What makes a small protein a better binder for a HicB-like antitoxin

The target is a HicB-like antitoxin domain-containing protein from a toxin-antitoxin system, and the binder is a minibinder of 65 residues.

Target sequence: MGKDKYVYPAIFDYANDGISVEFPDLPGCYTCGDTDEEALYMAKEALALHLYGLEEDGCAIPDPSPANTIKAEPNQVVVLVEAWMPPFRDEMKHRSVKKTLTIPKWLDDLAREHNVNFSHLLQNALKEYLGLNEKQP

Starting binder sequence: NKEEIEKELKKARNKVRRIGLEKYDYFAGGNRENSKKVRGEFEARHEKAKKEEEAIKEELRKAEQ

Modelled complex:
């Protein structure tokens, strides 16, 4: 379990077709948006998700650089971005997870012809097998 | 010409943005299988795309002088 709150500097890079966002201290943590509001929202989401991944993988989390040590080009702004982790961790616990499965092609073709919803069918089968169906007496 | 270089720059910039969005979508789904390896692969793809973008930016700077 990591810290409840993280604050990292981000570089908001303004172009005529949008805003690119990257975190100098966190390699591979980047996103974008069309407006300041969207870019900030996406930056908070990307930061929380990236840190969550490092926490879950047991990776070292780099310390943030002081914002005033980051050089910004004329079209760039340094923005301090906060990630509040407890609600994010709770949300991730309840997210759907992609599962990659292999089934015989003939079965896949037949199921698709009948407009089968694979996700719903699998979820219902698992709930029944595990005894996890919602019920009241 | 300069207009063509600017068009290529926009394409390269959008490629970098799309890699970031793809990474987000991948991990937001909660998939933890091989997460360290997959994260490394996204980092490598992003670095390569950033280098391509920077090369085009340099070409544009030379064309503008």

Every structure and every binding outcome described here is a computer prediction, and none has been measured.

Gly30 sits in the loop between the binder's two helices, where it only grazes target Met92, Ser96 and Val97. What happens if it gains a methyl group, through the change G30A? The variant scores level with the starting design, which therefore remains the parent. Ala30 now packs on target Arg95, but a methyl group is a small addition, which may be why the prediction hardly moves.

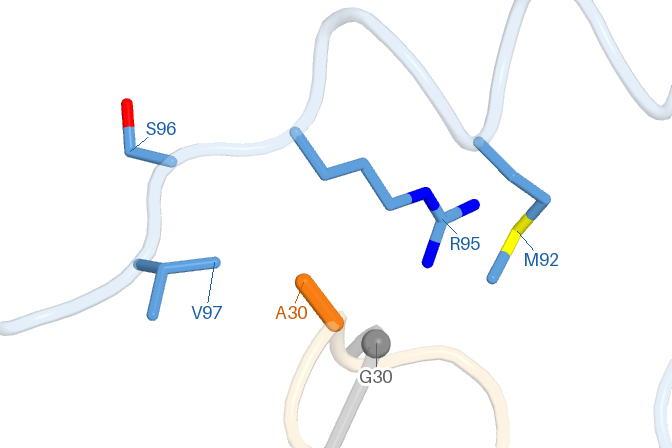
G30A near target Met92, Arg95, Ser96 and Val97, with the old side chain in gray, the new one in orange and the target's residues in blue. Each close-up shows one of several predicted models, with close polar atoms joined by dashes; only those that persist from model to model count as bonds in the text.

Next, three changes arrive together: I19F in helix 1, and S35G and K50A in helix 2. In the parent, Ile19 packs on target Tyr30, Ser35 hydrogen-bonds to target Asp57, and Lys50 lies loosely near target Glu22. Can the interface absorb all three? The variant is computed to be strongly unfavorable, and the parent stays. The model no longer settles on a reliable docked position, so there are no new contacts to read. S35G removes a polar group and K50A a positive charge, but the trio can't show which change matters.

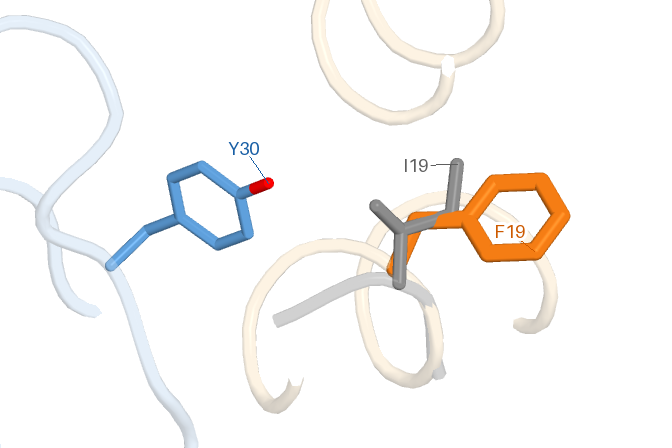
I19F beside target Tyr30, with the variant laid onto the earlier design's pose.

What about a different trio, all in helix 1: R13Q, L21V and K23E? The parent's Arg13 packs on target Ala15 and forms a salt bridge with target Asp17. Leu21 packs on target Cys32, and Lys23 hydrogen-bonds to target His50 and to the backbone of target Gly28. The variant scores far below the parent, which is kept, and again the predicted docking is unreliable. Two of the changes remove positive charge, a plausible handicap beside an acidic residue such as Asp17, though no single change can be blamed.

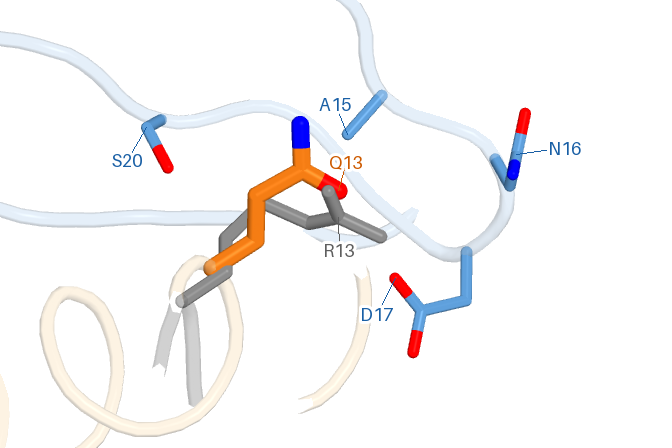
R13Q near target Ala15, Asn16, Asp17 and Ser20.

Near the end of helix 1, Ala28 touches the target only through its own backbone, which hydrogen-bonds to target Arg95. Could a long, charged side chain do more here, as in A28R? This variant is expected to be a stronger binder than the parent, and it becomes the new parent. Arg28 keeps the backbone bond, forms salt bridges with target Glu45 and Glu91, and packs on target Leu49 and Phe88. The likely reason is that its positive charge suits the two glutamates, even with the like charge of Arg95 close by.

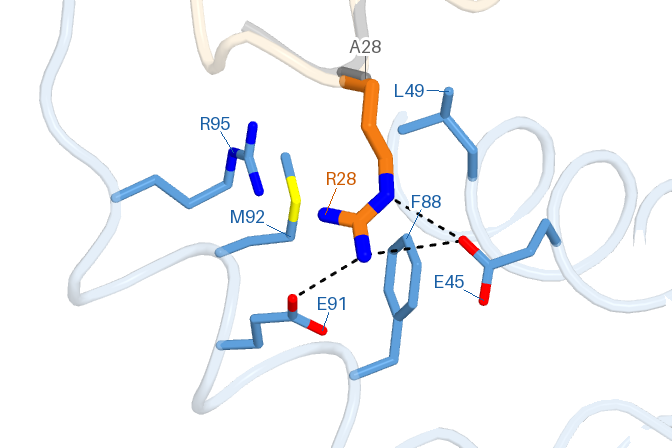
A28R among target Glu45, Leu49, Phe88, Glu91, Met92 and Arg95.

In helix 2, the parent's Glu43 packs on target Pro27. Would an aromatic ring serve better there, through E43F? Predicted affinity is essentially unchanged, so the parent stays. Phe43 packs on both Pro27 and Gly28 of the target, but the whole pose shifts. Binder Glu47 picks up contacts with the same two residues, while Lys23 loses its bond to target His50, and Tyr24 and Arg28 lose their packing on target Leu49. Gains and losses may simply cancel.

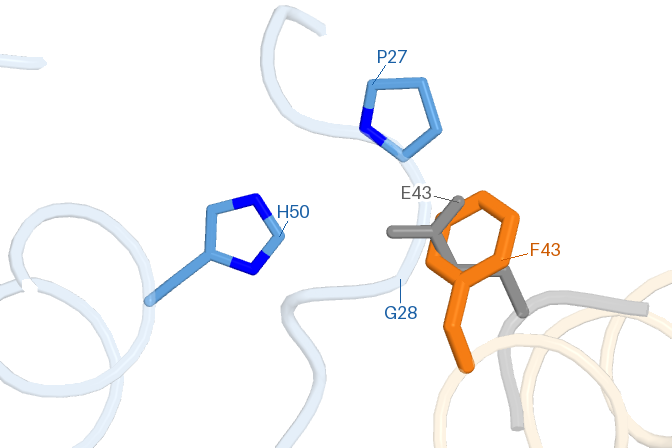
E43F near target Pro27, Gly28 and His50.

Arg17, in helix 1, is a busy residue in the parent. It forms a salt bridge with target Asp17, hydrogen-bonds to target Ser20 and to the backbone of target Asp17 and Gly18, and packs on target Gly18 and Cys32. What if a greasy side chain replaces it, as in R17I? The variant is computed to be unfavorable, and the parent is retained. Ile17 still packs on Ser20 and Cys32, and binder Arg13 gains a salt bridge with target Asp13. Isoleucine has neither charge nor hydrogen-bonding groups, which probably explains the loss.

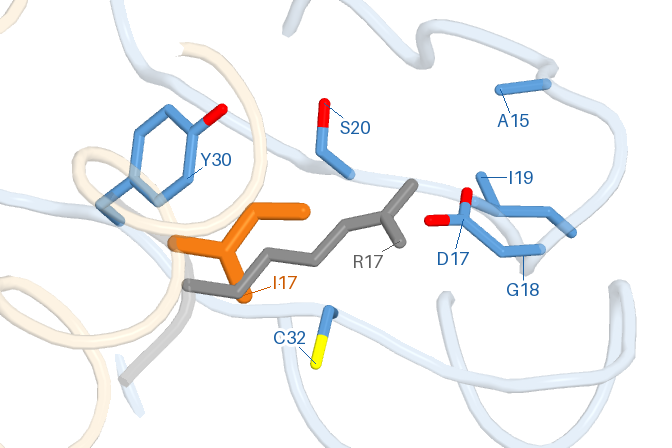
R17I near target Ala15, Asp17, Gly18, Ile19, Ser20, Tyr30 and Cys32.

Suppose that position changes along with two others: R13S, R17Q and K36R. The parent's Arg13 and Arg17 both pair with target Asp17, and Lys36, in helix 2, packs on target Asp57 and Cys59. Does a polar but mostly uncharged set hold on? Predicted affinity decreases sharply, the parent stands, and the docked position can't be trusted. Two positive charges facing Asp17 are gone, which may well contribute, while K36R keeps its charge. The separate effects stay hidden.

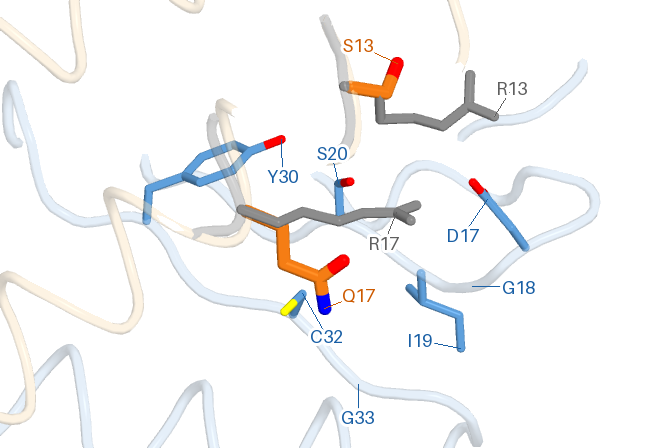
R17Q and R13S near target Asp17, Gly18, Ile19, Ser20, Tyr30, Cys32 and Gly33, with the variant laid onto the earlier design's pose.

Now consider R13F, Y24F and G30T together. Arg13 makes the contacts already described, and loop residue Gly30 barely meets the target. Tyr24, in helix 1, packs on target Met42, Glu45 and Leu49 and also hydrogen-bonds to Glu45. Do two phenylalanines and a threonine improve the fit? The variant scores far below the parent, which is unchanged, and no dependable pose emerges. R13F gives up a charge and Y24F a hydroxyl, so polar contacts are a reasonable suspect, but the changes can't be separated.

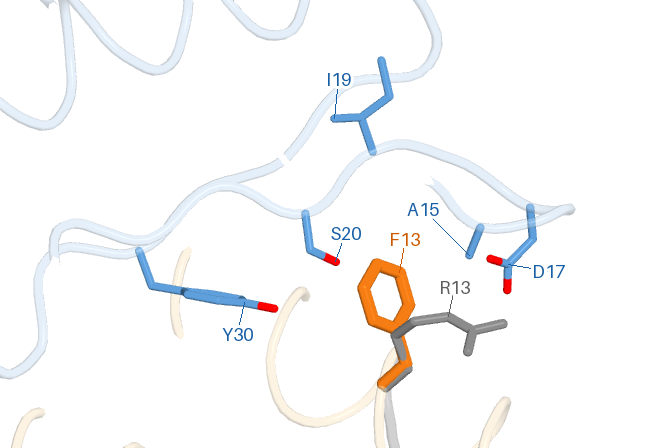
R13F near target Ala15, Asp17, Ile19, Ser20 and Tyr30, with the variant laid onto the earlier design's pose.

What does the loop do with a bulkier residue on its own, as in G30V? Gly30 still makes only slight contact with target Met92 and Val97. The variant is expected to be a weaker binder, and the parent is kept. Val30 packs on target Lys98, and binder Arg61 gains a salt bridge with target Glu73. However, Arg32 loses its salt bridge with target Asp57, and Lys36 no longer packs on target Cys59. Valine's bulk may disturb the loop, where alanine's smaller side chain did not.

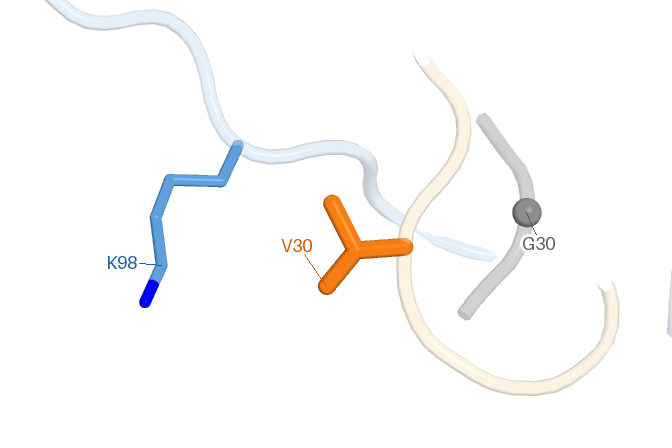
G30V near target Lys98, with the old binder laid onto the new pose.

Lys10, early in helix 1, packs on target Asp17. Does it matter which positive side chain stands there, if the change is K10R? Apparently not: the two designs score about equally, and the parent goes forward unaltered. Arg10 touches Asp17 only lightly, while binder Arg28 adds packing on target Met92. The positive charge is the same in both, which fits the flat result.

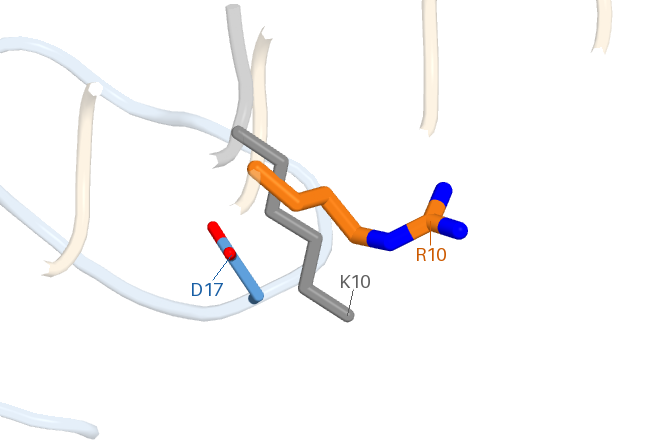
K10R near target Asp17.

Arg17 returns, this time with R17Q as the only change. The parent's arginine has its salt bridge with target Asp17, its hydrogen bonds to Ser20 and the backbone of Asp17 and Gly18, and its packing on Gly18 and Cys32. Is a polar side chain without the charge enough? The variant is computed to be unfavorable, so arginine stays in the parent. Gln17 keeps the Ser20 bond and the Cys32 packing. Arg13 gains contacts with target Asp13 and the backbone of Gly18, but Lys10 loses its packing on Asp17. The missing charge is the likeliest cause.

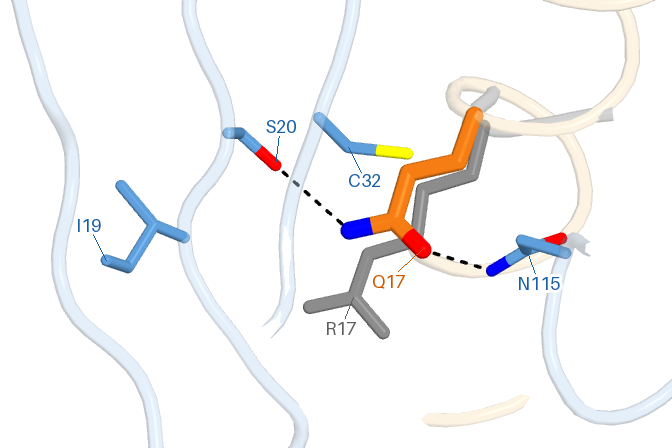
R17Q near target Ile19, Ser20, Cys32 and Asn115, with the old binder laid onto the new pose.

Could an aromatic residue do better than the arginine now at position 28? The change is R28Y. Arg28 bridges target Glu45 and Glu91, packs on Leu49 and Phe88, and sits near the like charge of Arg95. The variant scores below the parent, which is retained. Tyr28 hydrogen-bonds to Glu91, packs on Glu91 and Met92, and keeps the backbone bond to Arg95. It carries no positive charge to pair with the two glutamates, a probable reason for the drop.

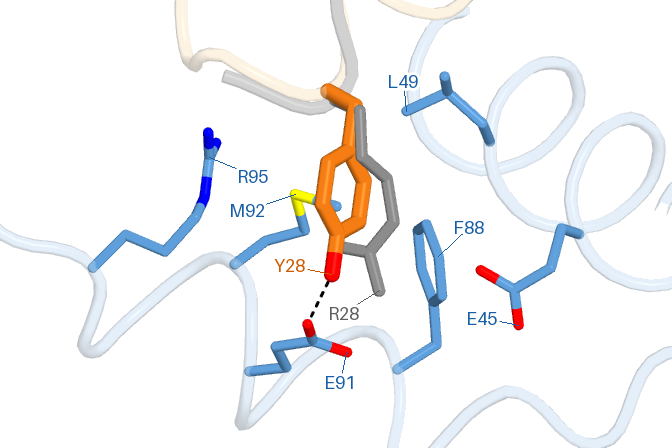
R28Y among target Glu45, Leu49, Phe88, Glu91, Met92 and Arg95.

Val16, in helix 1, just brushes target Tyr30. What does one extra carbon do, in V16I? Predicted affinity falls by a large margin, and the parent remains. Ile16 does pack on Tyr30, yet Arg13 loses its packing on target Ala15, and Arg17 loses both its packing on Gly18 and its bond to that residue's backbone. Perhaps the added bulk pushes these neighbors out of place.

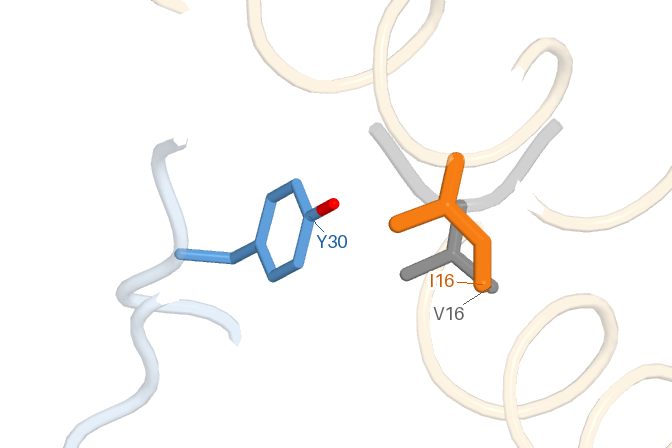
V16I beside target Tyr30.

Here is another trio: K23A in helix 1, with K37Q and A44E in helix 2. Lys23 hydrogen-bonds to target His50 and to the backbone of Gly28, while Lys37 and Ala44 have no lasting contact with the target. Are Lys23's bonds essential? The variant comes out even with the parent, which does not change. None of the three new residues holds a steady contact, and Tyr24 gains packing on target Ala46. Lys23's bonds may therefore contribute little, although an offsetting effect from the other changes can't be excluded.

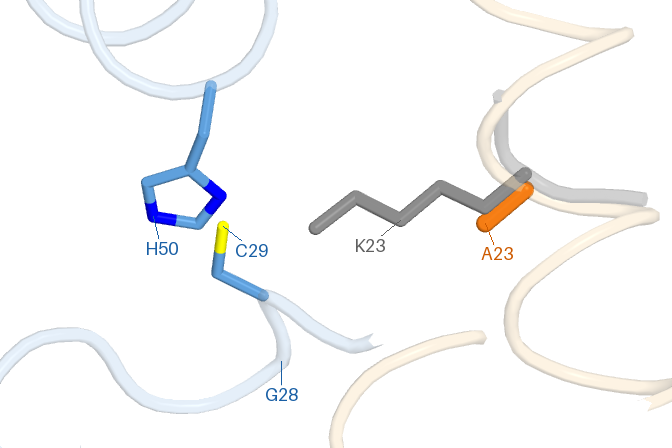
K23A near target Gly28, Cys29 and His50.

What if L21D, R32L and H46F are combined? Leu21 packs on target Cys32. Arg32, in the loop, forms a salt bridge with target Asp57 and hydrogen-bonds to the backbone of Gly53, and His46, in helix 2, packs on target Tyr30. The variant is expected to be a much weaker binder, and the parent holds. Phe46 packs on both Gly28 and Tyr30, but Asp21 has no steady contact, Leu32 only skims Arg95, and Arg17 loses its salt bridge with Asp17. L21D puts a charge where a greasy side chain was, and R32L does the reverse, so either could be costly.

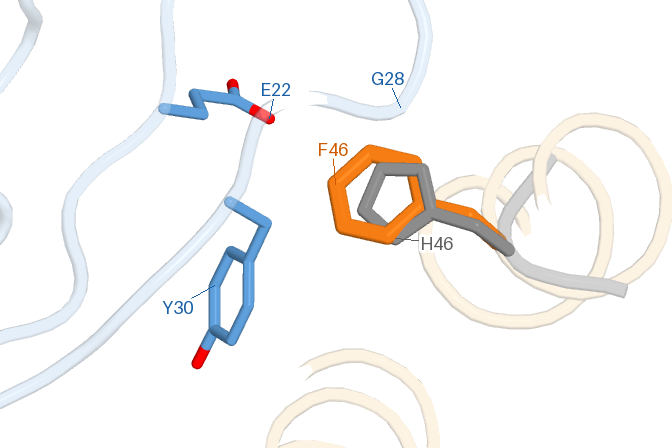
H46F near target Glu22, Gly28 and Tyr30.

Position 46 comes up again with K23Q, G29A and H46L. Lys23 has its two hydrogen bonds, Gly29 lies loosely by target Arg95 and Ser96 at the end of helix 1, and His46 packs on Tyr30. Does this set help? It is computed to be favorable, and all three changes enter the new parent. Gln23 keeps its bond to the backbone of Gly28 but not the one to His50. Leu46 packs on Gly28 and Tyr30, Lys50 now packs on Tyr30 too, and Ala29 still makes only light contact. Greasy Leu46 suits the tyrosine ring, though the credit can't be divided.

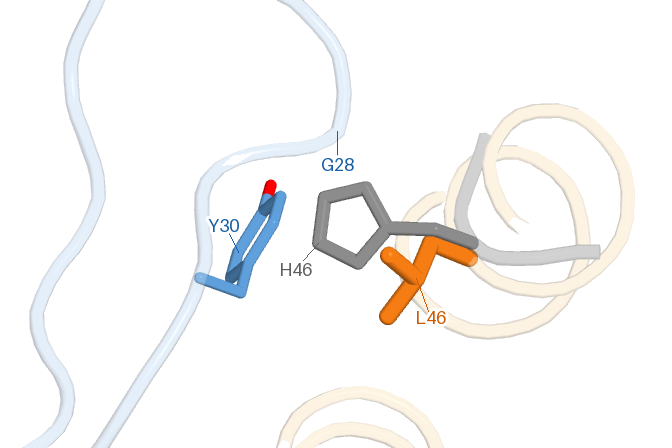
H46L near target Gly28 and Tyr30.

How does the new parent respond to F27H, R28K and R39H? Phe27, in helix 1, packs on target Leu49. Arg28 bridges Glu45 and Glu91, and Arg39, in helix 2, forms a salt bridge with Asp57, packs on Leu54 and hydrogen-bonds to the backbone of Gly53. The variant scores far below the parent, which stays, and its docked position is unreliable. F27H swaps a greasy ring for a more polar one and R39H weakens a positive charge, but the cause can't be assigned.

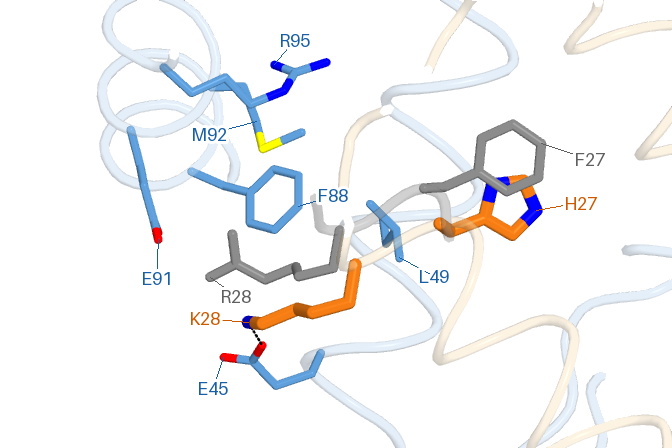
R28K and F27H among target Glu45, Leu49, Phe88, Glu91, Met92 and Arg95.

Two small changes in helix 1 come next, N14Q and G20A. Asn14 barely reaches target Asp17, and Gly20 barely reaches target Tyr30. Can slightly larger side chains close those gaps? Predicted affinity increases, and both changes are carried forward. Gln14 hydrogen-bonds to Asp17 and Ala20 packs on Tyr30, while Tyr24 gives up its packing on Ala46. The extra length and the added methyl plausibly explain the new contacts, though their shares of the gain are unknown.

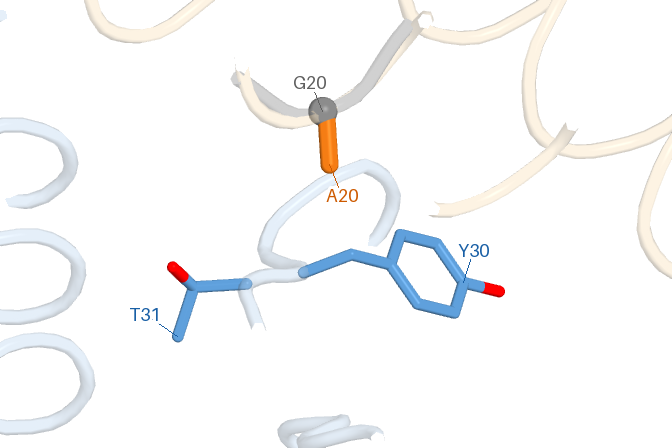
G20A near target Tyr30 and Thr31.

Lys50, in helix 2, forms a salt bridge with target Glu22 and packs on Tyr30. Does arginine do the job any better, in K50R? The variant is predicted to bind about as well as the parent, so lysine stays. Arg50 makes the same two contacts, as expected from another long, positively charged side chain.

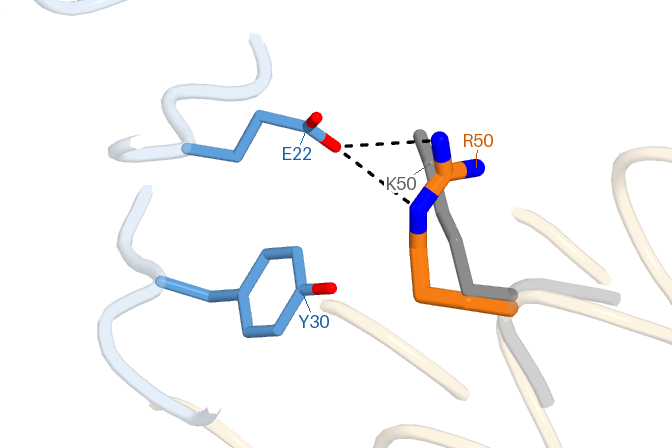
K50R near target Glu22 and Tyr30.

The best design overall is thus the current parent, which carries A28R, K23Q, G29A, H46L, N14Q and G20A. It is expected to be a far stronger binder than the starting design.

Final binder sequence: NKEEIEKELKKARQKVRRIALEQYDYFRAGNRENSKKVRGEFEARLEKAKKEEEAIKEELRKAEQ

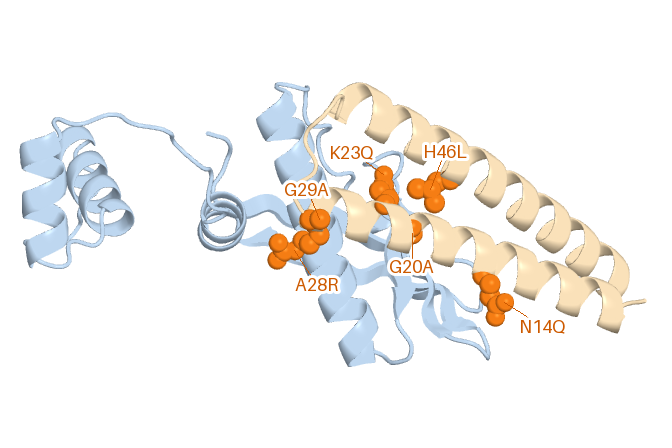
The whole final complex, with the target in pale blue, the binder in pale orange and the side chains that differ from the start as orange spheres.

What, then, does this target want from a binder? The predictions favor positive charge facing its acidic residues. The clearest cases are Arg17, which meets target Asp17 and loses out when replaced by isoleucine or glutamine alone, and Arg28, which meets Glu45 and Glu91 and outscores both alanine and tyrosine. Positions 10 and 50 accept lysine or arginine equally. Arg13, Arg32 and Arg39 also pair with target aspartates, and replacing them goes badly, but only ever alongside other changes, so their individual worth is unproven.

Around target Tyr30, the predictions favor modest, greasy side chains: valine at 16, and probably alanine at 20 and leucine at 46, which arrived in favorable combinations. Tyr24, Phe27 and Leu21 supply further packing, on Leu49 and Cys32 among others, and are best left alone until tested singly. Position 14 probably benefits from a side chain long enough to reach Asp17. Position 23 seems undemanding, since alanine and glutamine both appear in variants that hold level or improve, while glutamate appears only in a poor one.

The predictions advise against removing the charge at 17 or 28, adding bulk at 16, or placing valine in the loop at 30, where glycine and alanine score alike. They also show that a new contact is no guarantee of a better score: Ile16 and Val30 both gain packing, and both designs are predicted to bind less well.